# Changing an antibody Fv against a DUF3343 domain-containing protein

A glutamate stood in the middle of this binding site, its acidic side chain projecting from a strand between a tyrosine and a leucine. It belonged to the target, a DUF3343 domain-containing protein from Spirochaetota. The binder was an antibody Fv, made of the variable domains of a heavy chain (HC) and a light chain (LC).

Target sequence: MNQFIATFHSQYGAVQFLKHARDYHIDCRLAPVPRILSSSCGTCAYYTYKDWNPGFVMKDLESIYKASDTSYELVFSNEDTL

Starting Fv: VH: QVQLQESGPGLVKPSETLSLTCTVSGGSVSDAAYKWGWIRQPPGKGLEWIGSIDHRGNTDYNPSLKSRVTISVDTSKNQFSLKMNSMTAADTAVYYCARLQQLIFILGGGQWVYYFAYWGQGTLVTVSS VL: QSALTQPPSVSGAPGQRVAISCTGSSADSGAGNVVHWYQQLPRTAPKLLIYGNTIRPSGVPDRFSGSQSGTSASLVITGLQPEDEADYFCQSYDNSLSAEVFGTGTKVTVL

Structure prediction before any mutation:
Amino acid sequence: MNQFIATFHSQYGAVQFLKHARDYHIDCRLAPVPRILSSSCGTCAYYTYKDWNPGFVMKDLESIYKASDTSYELVFSNEDTL
Amino acid sequence: QVQLQESGPGLVKPSETLSLTCTVSGGSVSDAAYKWGWIRQPPGKGLEWIGSIDHRGNTDYNPSLKSRVTISVDTSKNQFSLKMNSMTAADTAVYYCARLQQLIFILGGGQWVYYFAYWGQGTLVTVSS
Amino acid sequence: QSALTQPPSVSGAPGQRVAISCTGSSADSGAGNVVHWYQQLPRTAPKLLIYGNTIRPSGVPDRFSGSQSGTSASLVITGLQPEDEADYFCQSYDNSLSAEVFGTGTKVTVL
């Protein structure tokens, strides 16, 4: 199991992500975005899952990082789609 | 899993332009999480970063090469390309394409860095008359 | 001149420990301190071995480990195997050169 951080374009996106995670019984909590991460919204979602999965992509999702003790690894970005 | 493959001529005449293409499979050049780069290695020598391009077409070039390098992306073919003008014998090398991945390192006040996670097999380009 | 200096070669017998240093030229505040490592087997492309100073990608044996302190990084191979005979390159961003830079390279020979 791995820890992930999802960032959002809006607070609404963070709340919706949490609701969807609960529907799928995924361990998920909202928290302030770590200062080192650049984000449009000050709220992120921490969740635990076996691996990165594109099924977590949704409207207002900005980025997903795989988190470790030393680093955040960018695995998804939605903010720059054309 | 993502795979990258270089294609282009193996022989270029002095003063002419090198043109190489990297074909991406198992992933997309439009993926906003990644950058796409070119690296070269003269025979028996070390590695030199040439430049990179992101999904929006924003480029970053090694300043030592910038005046003669152009990197571009073709989303319809899922490819990115290198052009290098004014080739000389010193440009003889194996040319690699690679996917760059971002890491935000937390310690020491934070650092935003890139590493070359996946590489093509490389293609030898010889500059000779 | 490369901004990242490595010893040209190191050697060890099977089962032994070898270490490869990667040393920056400057003590600036800096973006050049996070180091990544690549293994290049003979006549093949480089392959990611370690990233973020210490992180092993899936499939890299735990006998490979990385560390970083000050302007210097180290790759350690324990339990040296014949298949570890390769060239090893470090890489970081150099703020003064405004470029991704690779180390000078180290040939590991297994005796």

Numbering ran sequentially along each chain and followed no antibody scheme. All structures and binding effects were model predictions, and experiments might show otherwise.

In the starting model, the CDR-H3 loop lay along the target strand like an added strand of a sheet. HC Gln102, Ile104 and Ile106 made backbone-to-backbone hydrogen bonds with target Leu74, Tyr72 and Thr70, respectively. The central glutamate, target Glu73, rested against HC Leu103 and hydrogen-bonded to HC Tyr115 and LC Tyr51. Each variant was made from, and compared with, the best design so far, called the parent sequence.

## 1. HC Ala33Ser/Leu103Gln

With HC Ala33Ser/Leu103Gln on the binder, predicted binding was far down on the parent sequence. HC Ala33 had rested against target Leu74 and Phe76, and HC Leu103 against target Ser71 and Glu73. The variant could not be placed reliably, so its contacts were unknown. Both changes put polar groups where nonpolar side chains had packed, which may have been costly, but their effects could not be separated. Neither was kept.

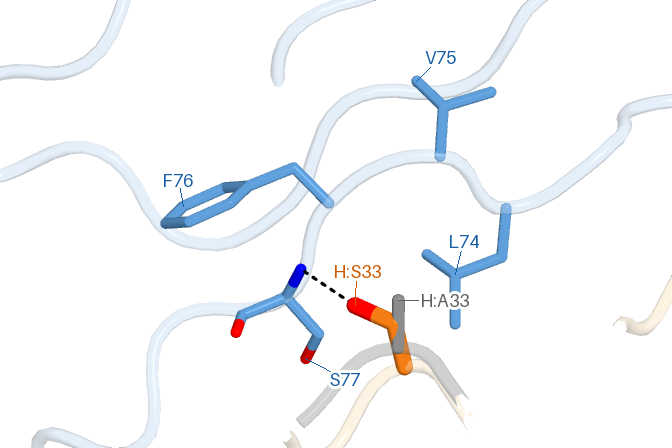
HC Ala33Ser beside target Leu74, Val75, Phe76 and Ser77, with the old side chain gray, the new one orange and the target's residues blue. The close-ups each come from a single predicted structure, whose polar contacts are dashed; the text goes by what most predictions agree on, which may be fewer bonds.

## 2. HC Tyr34Val/Leu103Pro

The computed effect of HC Tyr34Val/Leu103Pro on binding was a large reduction, and the parent sequence stayed. HC Tyr34, in CDR-H1, had only grazed target Leu74 and Val75, whereas HC Leu103 sat within the paired stretch of CDR-H3. No trustworthy complex emerged. Proline lacks a backbone NH and fits poorly in strands, so it may have disturbed the pairing, though losing the tyrosine could also have mattered.

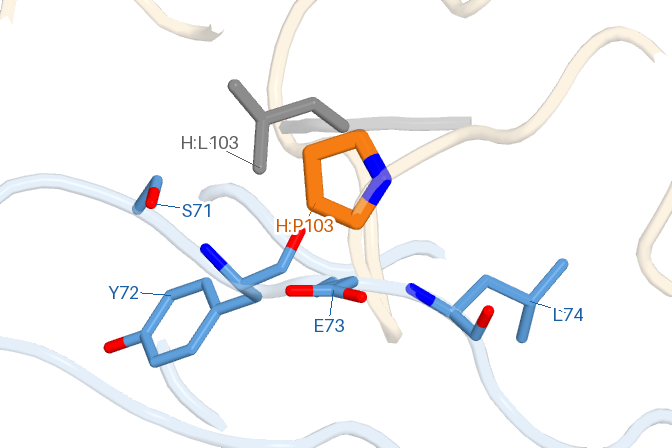
HC Leu103Pro, laid onto the earlier design's pose, with target Ser71, Tyr72, Glu73 and Leu74.

## 3. HC Tyr34Lys/Arg56Tyr/Gln102Trp

HC Tyr34Lys/Arg56Tyr/Gln102Trp left predicted affinity lower, and the changes were dropped. In the parent sequence, HC Tyr34 lay at the fringe of the site, HC Arg56 in CDR-H2 touched target Leu82, and HC Gln102 both packed against and bonded to target Leu74. The variant's position was too uncertain to show whether the new charge, the lost arginine or the bulky tryptophan was responsible.

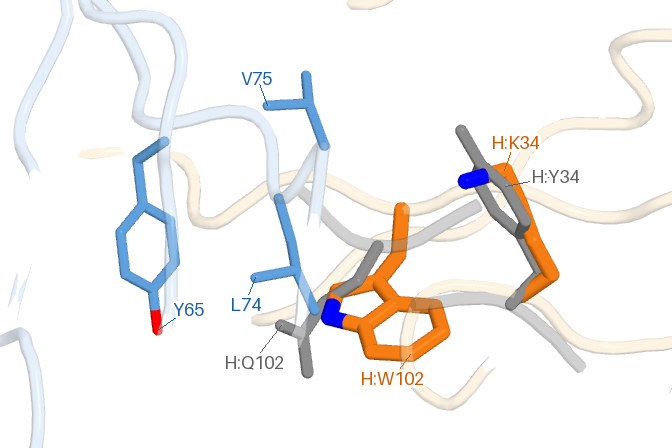
HC Gln102Trp and Tyr34Lys with target Tyr65, Leu74 and Val75.

## 4. HC Gln102Arg

What HC Gln102Arg did to this binder was raise its predicted affinity. Arginine kept the backbone hydrogen bond and the packing with target Leu74, as suits a side chain with a long, flexible hydrocarbon stem. Nearby, HC Trp112 gained contact with target Leu74, while HC Ile104 lost contact with target Tyr65.

As the only change, arginine earned the credit and was carried forward. It formed no new salt bridge, so the benefit may have come from repacking around the leucine.

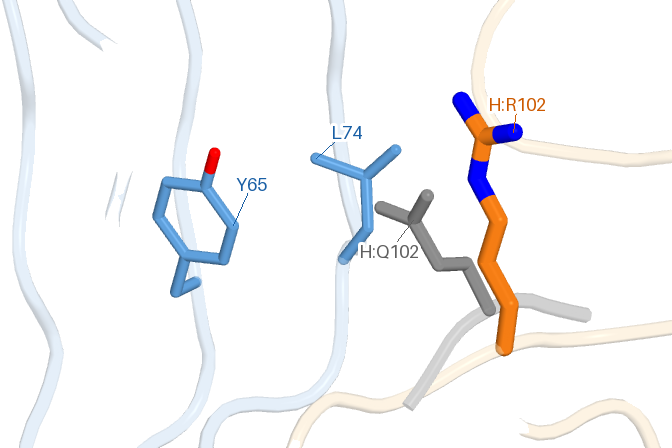
HC Gln102Arg with target Tyr65 and Leu74.

## 5. HC Gly108Pro

Following HC Gly108Pro, modelled binding was sharply reduced. The glycine, in CDR-H3, had only brushed target Ile36, yet the proline variant had no dependable placement. So faint a contact hardly explained the loss. Glycine can adopt backbone angles that proline cannot, and the loop may have needed that freedom to present its other residues. Glycine was retained.

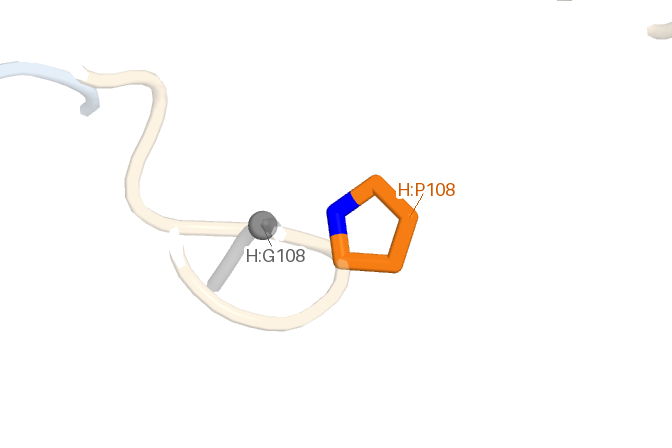
HC Gly108Pro, with no target residue near enough to be drawn.

## 6. HC Ile104Leu/Ile106Leu

By the model's reckoning, the HC Ile104Leu/Ile106Leu variant bound about as well as the parent sequence. Both backbone hydrogen bonds survived. HC Leu104 still lay against target Ile36 and Tyr72, while HC Leu106 added target Ile36 to its contacts along Thr70, Ser71 and Tyr72. HC Trp112 also reached target Tyr65.

Leucine and isoleucine share size and hydrophobicity but branch differently, which probably explained the tolerance. The extra contacts brought no clear gain, and the pair was not adopted.

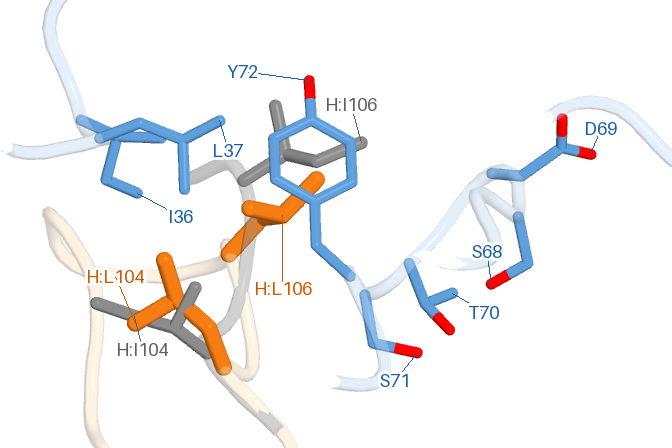
HC Ile104Leu and Ile106Leu with target Ile36, Leu37 and the stretch from Ser68 to Tyr72.

## 7. HC Phe105Ile/Tyr115Phe with LC Ile55Asn

With HC Phe105Ile/Tyr115Phe and LC Ile55Asn on the binder, predicted binding went up. In CDR-L2, LC Ile55 had scarcely reached target Ser68, Thr70 and Ser71. The asparagine hydrogen-bonded to both serines, an amide being a natural partner for such a polar patch.

HC Phe115, lacking tyrosine's hydroxyl, traded a hydrogen bond to target Glu73 for packing against it. HC Ile105 only skimmed the target where phenylalanine had leaned on Thr70. Elsewhere, HC Arg56 gained a salt bridge with target Glu79, and HC Trp112 shifted from target Leu74 to Leu37 and Tyr65. The new polar contacts were a plausible source of the gain, but no change was tested alone. All three entered the parent sequence.

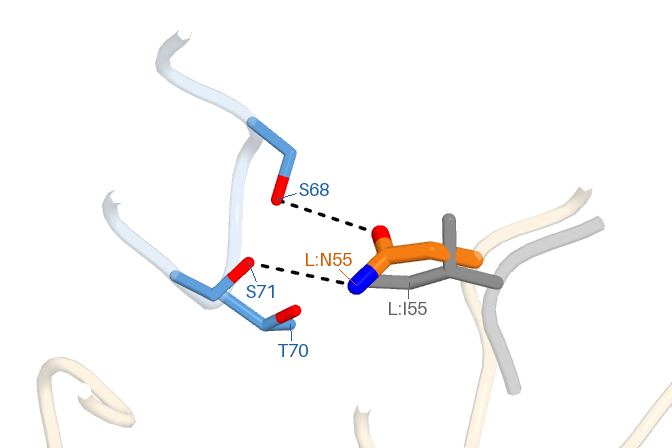
LC Ile55Asn with target Ser68, Thr70 and Ser71.

## 8. HC Ala33Pro/Leu103Glu/Phe115Trp

Judged against the parent sequence, the predicted effect of HC Ala33Pro/Leu103Glu/Phe115Trp was a large reduction in binding. HC Pro33 held target Leu74 but lost Phe76. HC Glu103 kept leucine's contacts and added a hydrogen bond to target Ser71, but it set a negative charge beside target Glu73. HC Trp115 still packed against that glutamate, while LC Tyr51 ceased to, and HC Trp112 lost target Leu37 and Tyr65.

Charge repulsion, crowding by the larger ring or a stiffened CDR-H1 could each have outweighed the new bond. The variant was set aside.

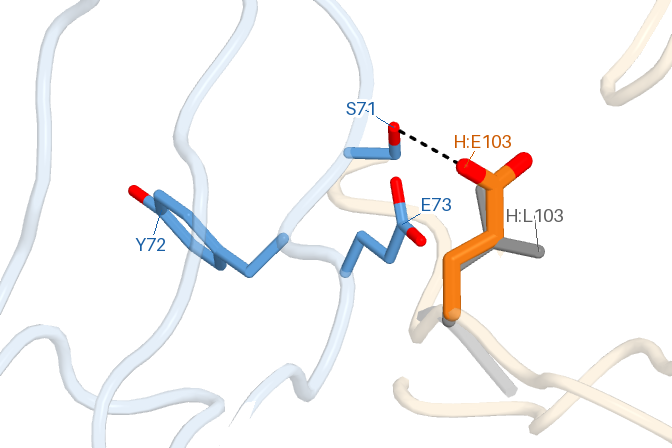
HC Leu103Glu with target Ser71, Tyr72 and Glu73.

## 9. HC Ile104Leu

HC Ile104Leu seemed to leave predicted affinity about where it was. Leucine reproduced isoleucine's packing against target Ile36 and Tyr72 and its backbone bond to the latter. HC Trp112 exchanged target Leu37 for Leu74, and LC Asn55 lost its bond to target Ser68. As in variant 6, either aliphatic shape appeared to fit this hydrophobic spot. The parent sequence kept isoleucine.

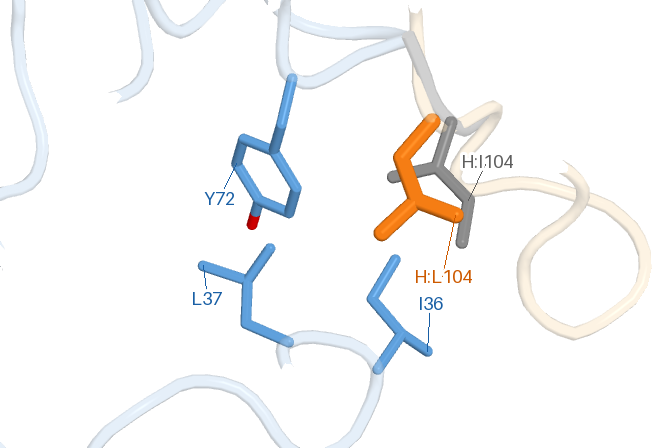
HC Ile104Leu with target Ile36, Leu37 and Tyr72.

## 10. HC Arg56Phe/Leu103Pro/Phe115Leu

What HC Arg56Phe/Leu103Pro/Phe115Leu did was lower the computed affinity steeply, and none of it was kept. HC Arg56 had formed the salt bridge with target Glu79, and HC Leu103 and Phe115 had both touched target Glu73. The variant's contacts could not be read with confidence. Phenylalanine cannot make a salt bridge, and leucine offers less surface than a ring. Proline in the paired strand, shared with variant 2, was again a suspect without being isolated.

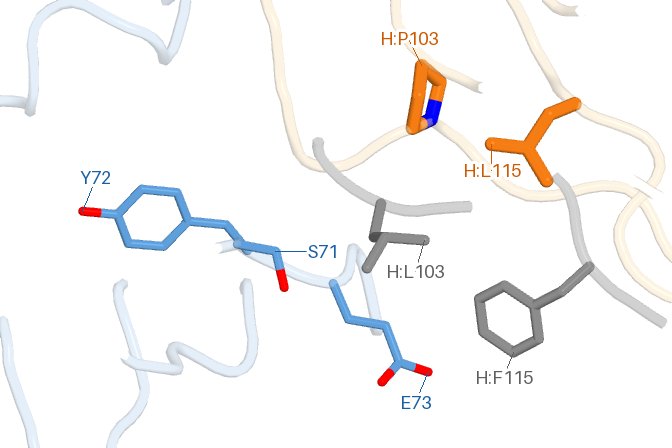
HC Leu103Pro and Phe115Leu with target Ser71, Tyr72 and Glu73.

## 11. HC Gln101Asn/Ile104Leu

Following HC Gln101Asn/Ile104Leu, predicted binding was enhanced, and both changes were carried forward. HC Asn101, in CDR-H3, hydrogen-bonded to target Glu73 as glutamine had. HC Leu104 preserved the contacts with target Ile36 and Tyr72, and HC Trp112 again moved from target Leu37 to Leu74.

Variant 9 had shown the leucine alone to be neutral in the same parent sequence, which pointed to the asparagine, by itself or together with leucine. Being a methylene shorter, it may have lost less flexibility in making the same bond. The contacts alone did not explain the gain.

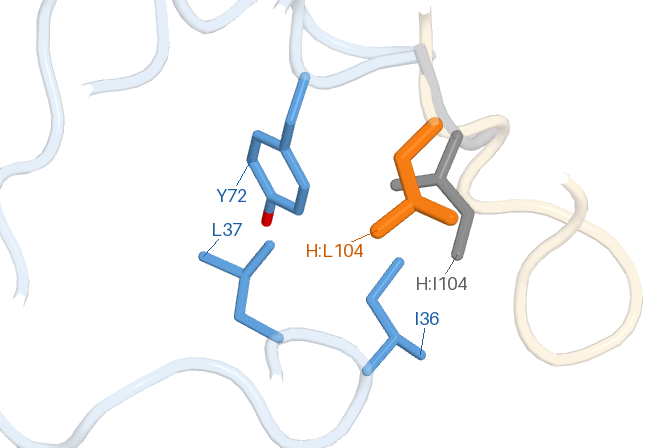
HC Ile104Leu beside target Ile36, Leu37 and Tyr72.

## 12. HC Leu104Phe

By the model's reckoning, the HC Leu104Phe variant was a weaker binder than the parent sequence. The ring kept the backbone bond and the packing with target Ile36 and Tyr72, and it also reached target Leu37. Farther along the interface, however, HC Ala33 lost contact with target Val75. Since isoleucine and leucine had performed alike, this spot probably suited a medium aliphatic side chain, and a rigid ring may have shifted how the binder sat. Leucine stayed.

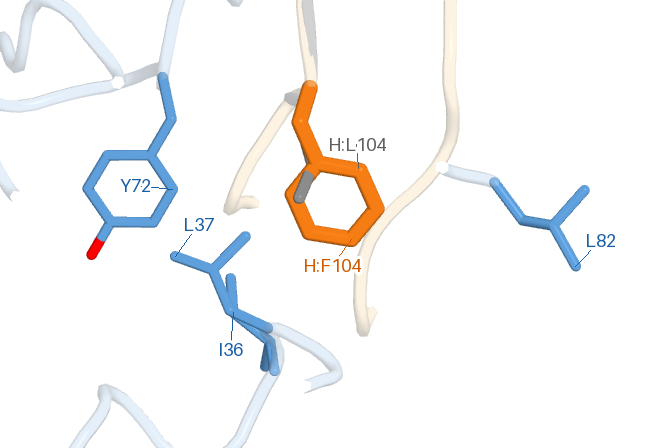
HC Leu104Phe with target Ile36, Leu37, Tyr72 and Leu82.

## 13. HC Ala33Val/Asn58Thr with LC Asn33Ile

With HC Ala33Val/Asn58Thr and LC Asn33Ile on the binder, predicted binding was essentially flat. HC Val33 kept alanine's contacts with target Leu74, Val75 and Phe76 and added Ser77, suggesting room for a slightly larger nonpolar group. HC position 58 in CDR-H2 and LC position 33 in CDR-L1 made no lasting contact with the target before or after. The parent sequence was unchanged.

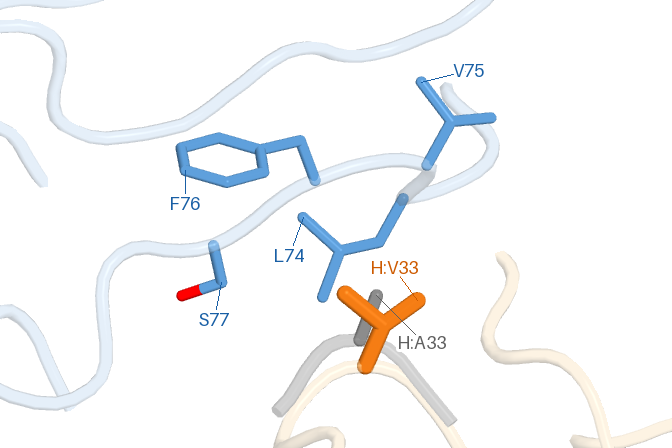
HC Ala33Val with target Leu74, Val75, Phe76 and Ser77.

## 14. LC Tyr51Asn

The computed effect of LC Tyr51Asn on binding was roughly neutral. This framework tyrosine had both hydrogen-bonded to and packed against target Glu73, which the shorter asparagine hardly reached. The lost contacts would have suggested a penalty. Perhaps the bond was worth little more than one to water, or HC Asn101 was partner enough for the glutamate. The change was not adopted.

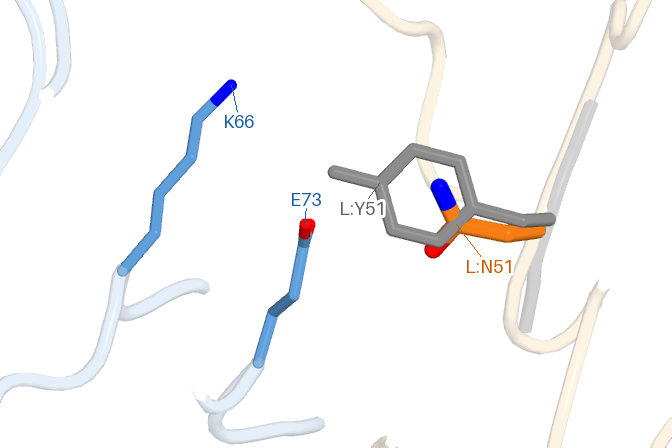
LC Tyr51Asn with target Lys66 and Glu73.

## 15. HC Arg102Gln/Leu103Phe/Ile105Phe

HC Arg102Gln/Leu103Phe/Ile105Phe left expected affinity far lower, and the variant was discarded. Locally, little looked amiss: HC Gln102 kept its hold on target Leu74, HC Phe103 lay against target Ser71 and Glu73, and HC Phe105 and Leu107 gained packing with target Thr70. The losses fell elsewhere. HC Leu104 stopped packing against target Tyr72, HC Phe115 left target Glu73, and LC Asn55 lost its bond to target Ser71.

Undoing the favorable arginine of variant 4 probably contributed, and the added rings may have displaced their neighbors, but the shares could not be assigned.

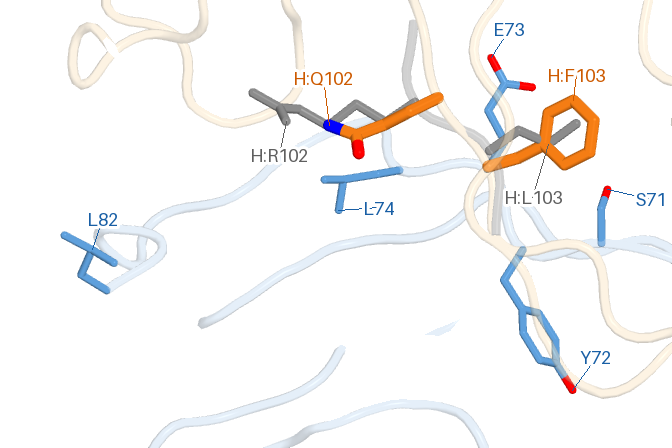
HC Leu103Phe and Arg102Gln with target Ser71, Tyr72, Glu73, Leu74 and Leu82.

## The final design and what the predictions favored

The best design was variant 11, with a confidently modelled interface and predicted binding far better than at the start. It carried HC Gln101Asn/Gln102Arg/Ile104Leu/Phe105Ile/Tyr115Phe and LC Ile55Asn.

Final Fv: VH: QVQLQESGPGLVKPSETLSLTCTVSGGSVSDAAYKWGWIRQPPGKGLEWIGSIDHRGNTDYNPSLKSRVTISVDTSKNQFSLKMNSMTAADTAVYYCARLNRLLIILGGGQWVYFFAYWGQGTLVTVSS VL: QSALTQPPSVSGAPGQRVAISCTGSSADSGAGNVVHWYQQLPRTAPKLLIYGNTNRPSGVPDRFSGSQSGTSASLVITGLQPEDEADYFCQSYDNSLSAEVFGTGTKVTVL

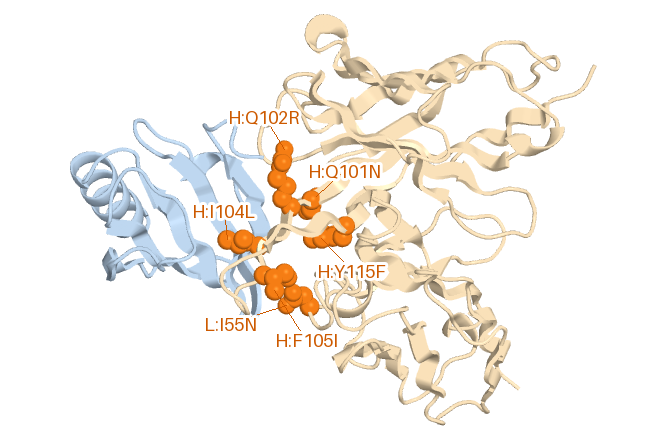
The whole final complex, with the target pale blue, the binder pale orange and side chains that differ from the start as orange spheres.

The predictions favored a CDR-H3 that paired with the target strand, using the backbones of HC positions 102, 104 and 106 to bond with target Leu74, Tyr72 and Thr70. On that frame, they preferred arginine to glutamine at HC 102 and accepted leucine or isoleucine at HC 104 and 106, against target Ile36 and Tyr72. HC Trp112 added hydrophobic packing, and a small nonpolar alanine or valine at HC 33 suited target Leu74 through Phe76.

Around target Glu73, the favored arrangement was a short hydrogen-bonding amide at HC 101, with leucine at HC 103 and phenylalanine at HC 115 packed alongside. That phenylalanine, HC Ile105 and the polar LC Asn55 facing target Ser71 were supported only as a group. LC Tyr51 could give way to asparagine at little predicted cost.

The predictions argued against proline at HC 108 and phenylalanine at HC 104. They also counselled keeping HC Leu103, since every variant with glutamine, proline, glutamate or phenylalanine there fared far worse, although each carried other changes. Overall, they favored side chains that fitted the paired strand without disturbing their neighbors, and added contacts alone did not ensure better predicted binding.